Editing an antibody against TIFA

The starting design was an antibody Fv resting against the loops and strands of its target, TRAF-interacting protein with FHA domain-containing protein A (TIFA) from Sauria. All structures and binding effects here are model predictions, and experiments might show something different.

Target: MTSFEEAETEETVTCLHMTFYHPCQEDKMMFRCLNFCKREQVRADEMAKFGRDSNVCHYNLMDTRVSRIQFSLQFYRKLNSSEFCFEIKNMSKKTKLIVDQTELGYLNKIDLPWKCIICFGDYQILAEVQEGESVDYFETYLHLAEVPILQERCLPSLQPIPENGISSSLFPSQGKSPTETDENESC

Starting design: VH: EVQLVQSGAEVKKPGSSVKVSCKASGGIFRDLSFSWVRQAPGQGLEWMGAIIPINGKTNYAQKFQGRVTITADESTSTAYMELSSLRSEDTAVYYCARYNVELEEGYYWGQGTLVTVSS VL: NFMLTQPHSVSESPGKTVTISCTRSSGNSGFQDIQWYQQRPGSAPTTVIYEGDLRFSGVPDRFSGSIDSSSNSASLTISGLKTEDEADYYCQSEDFNEFIAVFGGGTKLTVL

With residues numbered sequentially along each chain, acidic light-chain side chains paired with the target's Arg52, Arg68 and Lys94. The third light-chain loop lay along target residues 52 to 55, while the heavy-chain loops reached target residues including Lys49, Val56 and Ile69.

The first round tried heavy-chain Leu32→Val + light-chain Glu51→Gln. The leucine grazed target Val56 and Ile69, while the glutamate had a salt bridge to target Arg52 and a backbone hydrogen bond to Lys94. In this variant, predicted recognition of the target was about equal to that of the parent sequence, meaning the best design so far, which was retained. Valine made no steady contact and glutamine kept only the backbone bond, suggesting that the bridge was dispensable in this setting.

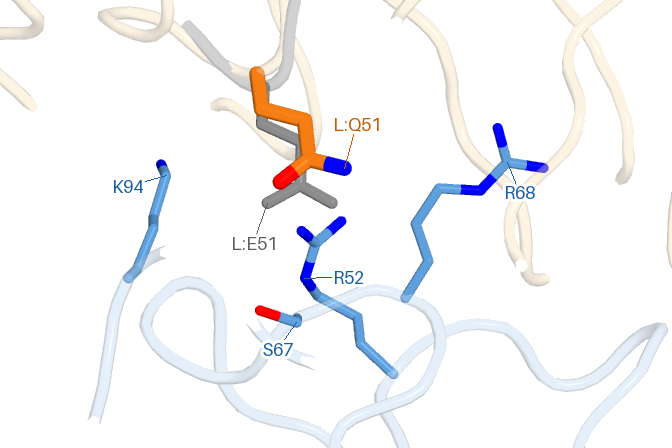
Light-chain Glu51→Gln, with the old side chain gray, the new one orange, and target Arg52, Ser67, Arg68 and Lys94 blue. The close-ups each come from a single predicted structure, whose polar contacts are dashed; the text goes by what most predictions agree on, which may be fewer bonds.

Next came light-chain Phe96→Ile + Phe99→Gly. The first ring lay against target Arg52, Asp53 and Arg68, the second against Asn55. Predicted binding strength seemed lower than for the parent sequence. The antibody shifted, with isoleucine meeting target Arg52 and residues 62 to 64, and glycine hardly touching anything. Removing both rings probably left too little bulk to seat this loop.

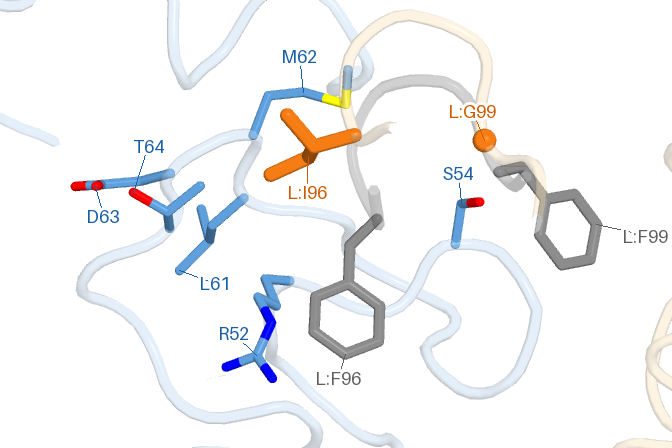
Light-chain Phe96→Ile + Phe99→Gly near target Arg52, Ser54 and Met62, with the old binder overlaid on the new pose.

Round three combined light-chain Gln35→Asp + Glu51→Gln, replacing a faint contact with target Arg68 and the bridge to Arg52. Following these edits, modelled binding was reduced. The aspartate paired with target Arg68, but the pose moved and light-chain Glu94 lost its own bridge to that arginine. The new charge may simply have displaced an existing partner.

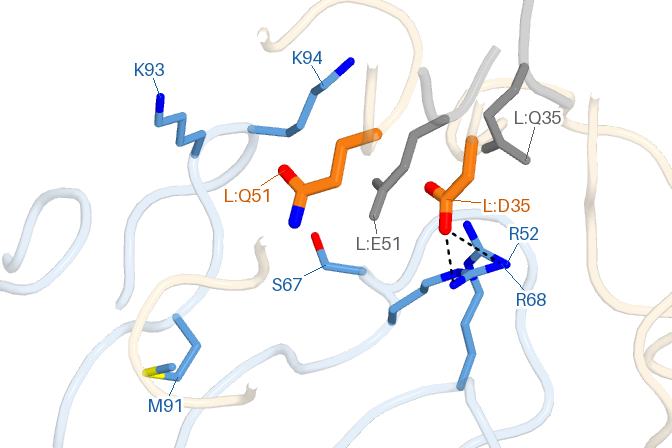
Light-chain Gln35→Asp + Glu51→Gln near target Arg52, Arg68 and Lys94.

Heavy-chain Ile52→Asn + Tyr99→His changed an isoleucine resting on target Asn55 and Val56 and a tyrosine resting on Arg68. My read of the prediction was a probable loss in affinity. In a shifted pose, asparagine still met target Asn55 and bonded to the Ser54 backbone, while histidine only skimmed Arg68. The polar bond apparently could not replace the packing of the larger side chains.

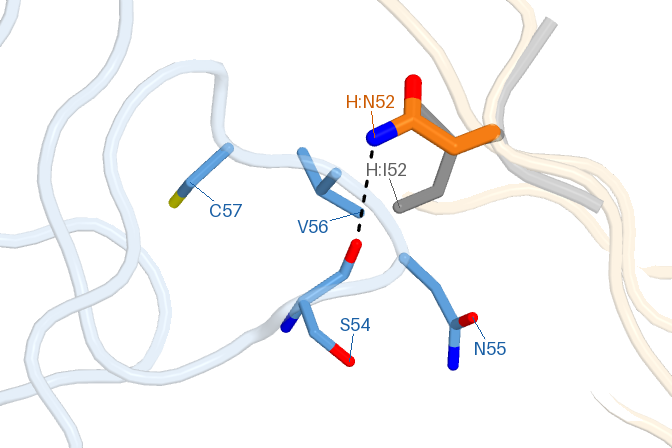
Heavy-chain Ile52→Asn beside target Ser54, Asn55 and Val56, with the old binder overlaid on the new pose.

Round five, still working from the starting design, made heavy-chain Lys57→Arg + light-chain Phe31→Glu. The lysine hydrogen-bonded to target Asn55, and the phenylalanine brushed Thr64. In this variant, computed recognition improved, and it became the parent sequence. Arginine kept the bond and glutamate settled against target Thr64. As the antibody shifted, heavy-chain Val101 met target Val56, and heavy-chain Glu102 replaced heavy-chain Asp31 as the partner of target Lys49. This reseating may explain the gain, though neither edit can be credited alone.

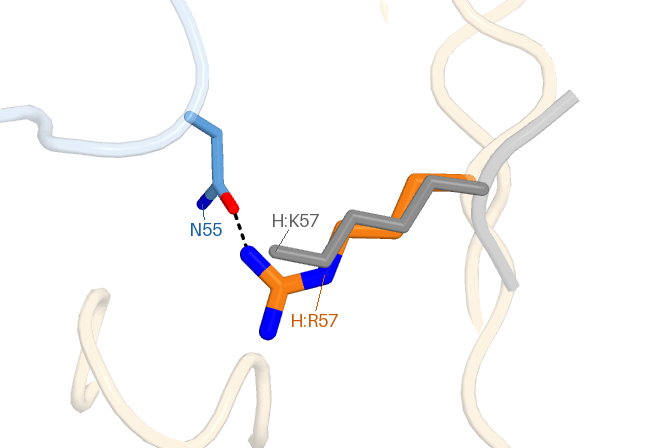
Heavy-chain Lys57→Arg beside target Asn55, with the old binder overlaid on the new pose.

Heavy-chain Glu104→Val + light-chain Phe96→Lys followed. The glutamate had hydrogen bonds to target Ser67, Lys93 and Tyr106, and the ring covered Arg52, Asp53 and Arg68. Expected binding strength seemed far lower than for the parent sequence. No reliable pose emerged, so contacts cannot explain the result, although a lysine beside target arginines would plausibly be repelled.

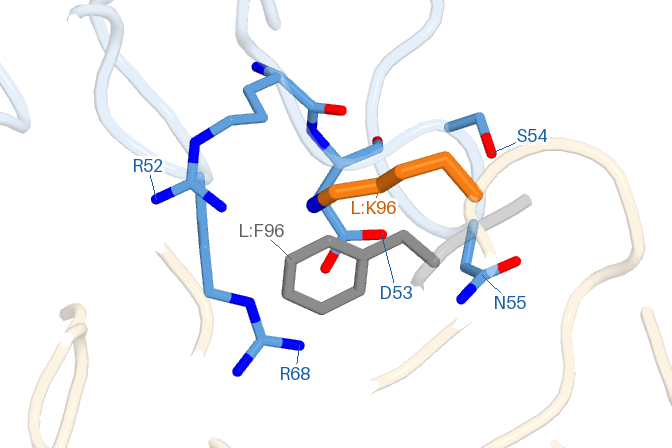
Light-chain Phe96→Lys with target Arg52, Asp53 and Arg68.

Light-chain Leu54→Val + Phe96→Pro changed that same ring, along with a leucine lying against target Lys93 and Lys94. Following these edits, predicted binding was sharply reduced. The complex could not be placed with confidence, leaving only a chemical guess: proline may have distorted the loop, and valine may have been too short to reach the lysines.

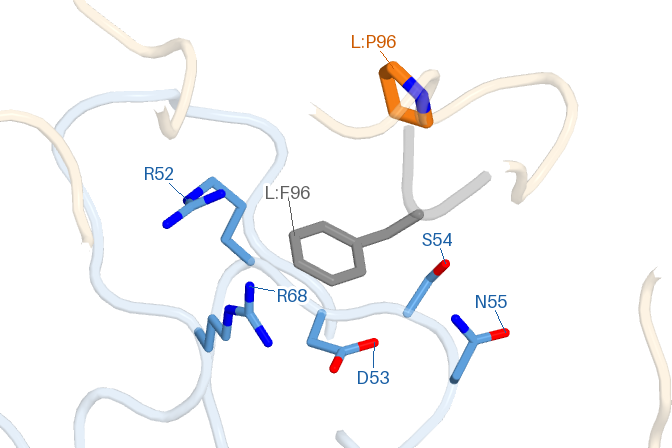
Light-chain Phe96→Pro laid onto the earlier pose, near target Arg52, Asp53 and Arg68.

Round eight tried heavy-chain Leu103→His + light-chain Asn97→Ile. The leucine lightly touched target Tyr106 and Leu107, as the asparagine did Ser54, Asn60 and Met62. I read the prediction as a likely drop in affinity. Isoleucine packed against target Met62, but the pose shifted and the Val56 and Lys49 contacts gained in round five disappeared, which perhaps outweighed the new packing.

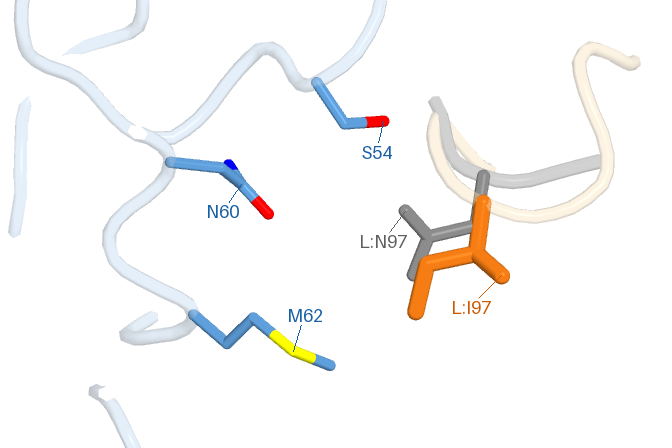
Light-chain Asn97→Ile among target Ser54, Asn60 and Met62.

Light-chain Asn28→His + Gln32→Trp replaced an asparagine that grazed target Glu183 and a glutamine that leaned on Lys94 and had a backbone hydrogen bond to Arg52. In this variant, modelled recognition was far poorer than in the parent sequence. Histidine found no steady partner, and tryptophan only brushed target Thr64. The antibody moved, possibly because the bulky ring did not fit where glutamine had.

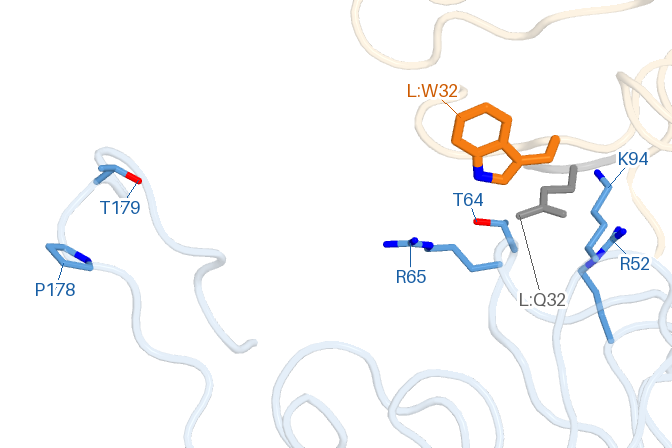
Light-chain Gln32→Trp near target Arg52, Thr64 and Lys94.

Round ten made light-chain Ile34→Leu + Phe96→Leu. The isoleucine had no stable target contact, while the ring still covered target Arg52, Asp53 and Arg68. Predicted binding strength seemed higher, and this variant became the parent sequence. Light-chain Leu96 preserved the packing and added a backbone hydrogen bond to target Asn55. Leucine may suit this spot because it is nonpolar without constraining the backbone as isoleucine or proline can. Light-chain Leu34 made no steady contact but could have helped indirectly.

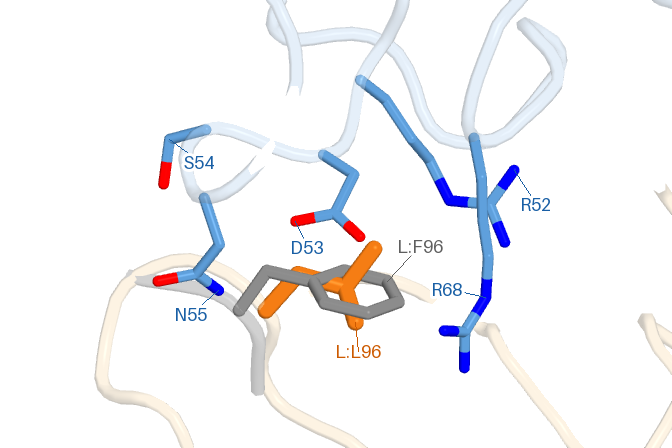
Light-chain Phe96→Leu with target Arg52, Asp53, Asn55 and Arg68.

Heavy-chain Tyr99→Glu + light-chain Glu94→Gln altered the surroundings of target Arg68, which packed against the tyrosine and paired with the glutamate. Following these edits, computed binding was greatly reduced. The new glutamate bridged to that arginine, but the bridges from light-chain positions 94 and 51 were lost. Where the negative charge sat appeared to matter.

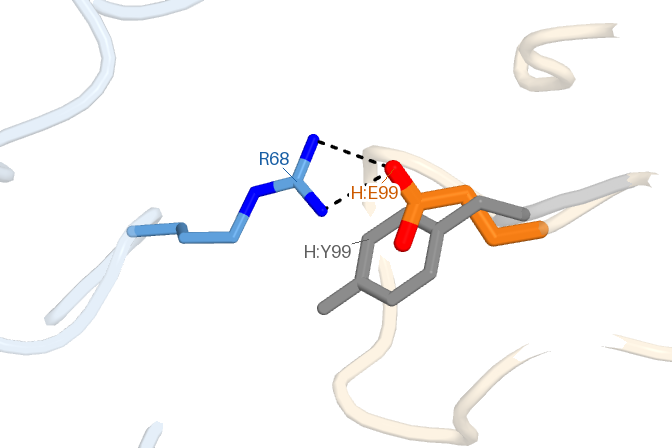
Heavy-chain Tyr99→Glu beside target Arg68, with the old binder overlaid on the new pose.

Light-chain Glu31→Gln + Tyr50→Glu changed a glutamate by then only grazing target Thr64 and a framework tyrosine hydrogen-bonded to Lys93. My read of the model was probably a large loss in affinity. Glutamine had no steady contact, and the new glutamate paired with target Lys93. The pose shifted, however, breaking heavy-chain contacts with target Lys49, Val56 and Ser67, which likely cost more than the bridge supplied.

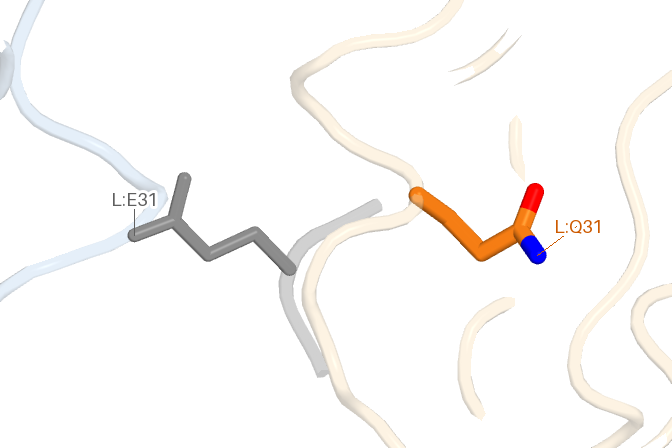
Light-chain Glu31→Gln, with the old binder overlaid on the new pose and no target residue close enough to draw.

Round thirteen tried light-chain Asp33→Tyr + Asn97→His. The aspartate bridged target Arg52 and Arg68, while the asparagine bonded to Ser54 and rested on Met62. In this variant, predicted recognition was much poorer than in the parent sequence. Packing against target Arg52 and Met62 survived, but the salt bridges and hydrogen bond did not, suggesting that touch alone was insufficient here.

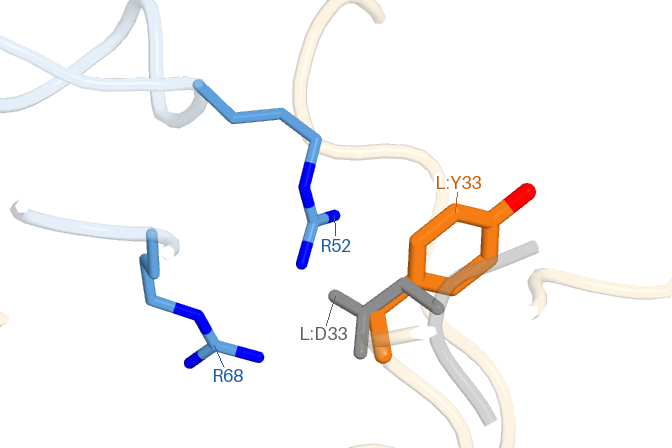
Light-chain Asp33→Tyr beside target Arg52 and Arg68.

Heavy-chain Leu103→Ile + Glu104→Tyr replaced a leucine now lying against target Leu107 and the glutamate bonded to Ser67, Lys93 and Tyr106. Modelled binding strength seemed lower than for the parent sequence. Isoleucine made only glancing contacts, and tyrosine engaged target Arg68, which heavy-chain Tyr99 no longer packed against. Losing the glutamate's hydrogen bonds was a plausible cause.

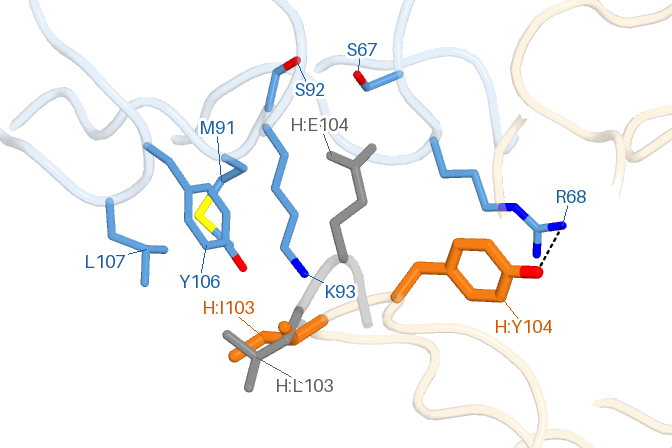
Heavy-chain Leu103→Ile + Glu104→Tyr near target Ser67, Arg68, Tyr106 and Leu107.

Heavy-chain Glu104→Trp + light-chain Glu51→Tyr changed that same glutamate and another that now bridged target Arg52 and Arg68. Following these edits, expected binding was reduced. Tryptophan lay against target Arg68 and tyrosine against Lys94, while the pose shifted and light-chain Leu96 lost much of its contact. The rings seemed to be poor substitutes for acids on this basic surface.

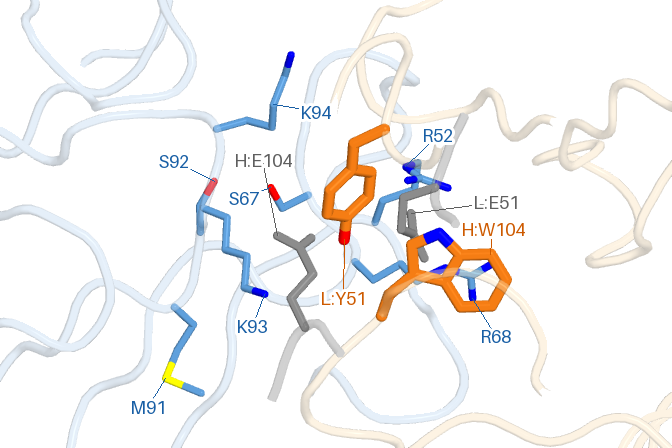
Heavy-chain Glu104→Trp + light-chain Glu51→Tyr near target Arg52, Arg68, Lys93 and Lys94.

The best design came from round ten and carried heavy-chain Lys57→Arg with light-chain Phe31→Glu + Ile34→Leu + Phe96→Leu. It was predicted to bind far better than the start, with moderate confidence in its interface.

Final design: VH: EVQLVQSGAEVKKPGSSVKVSCKASGGIFRDLSFSWVRQAPGQGLEWMGAIIPINGRTNYAQKFQGRVTITADESTSTAYMELSSLRSEDTAVYYCARYNVELEEGYYWGQGTLVTVSS VL: NFMLTQPHSVSESPGKTVTISCTRSSGNSGEQDLQWYQQRPGSAPTTVIYEGDLRFSGVPDRFSGSIDSSSNSASLTISGLKTEDEADYYCQSEDLNEFIAVFGGGTKLTVL

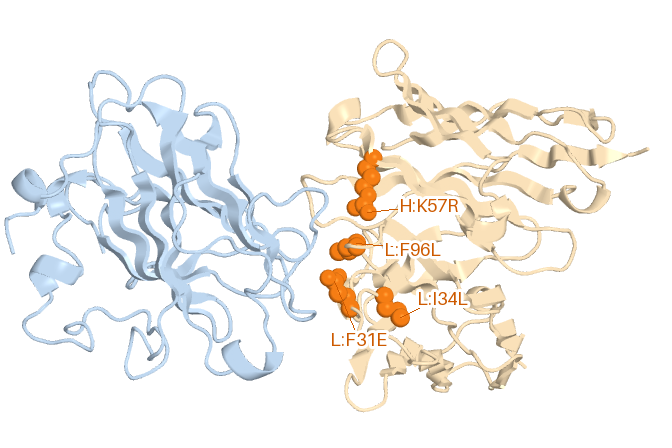
The whole final complex, with the target pale blue, the binder pale orange, and side chains that differ from the start as orange spheres.

Overall, the predictions favored well-placed acids facing this target's basic loops: light-chain Asp33, Glu51 and Glu94 around target Arg52 and Arg68, and light-chain Asp53 at target Lys94. They also favored heavy-chain Glu102 at target Lys49, heavy-chain Glu104 bonding to target Ser67, Lys93 and Tyr106, and hydrogen-bonding side chains at heavy-chain 57 and light-chain 97 for target Asn55 and Ser54. For packing, they preferred leucine at light-chain 96 and 54, tyrosine at heavy-chain 99 and valine at heavy-chain 101.

They disfavored aromatic replacements for the central acids, lysine or proline at light-chain 96, tryptophan at light-chain 32, and new salt bridges that came at the expense of existing contacts. Because every round paired its edits, each single-position preference remains an inference.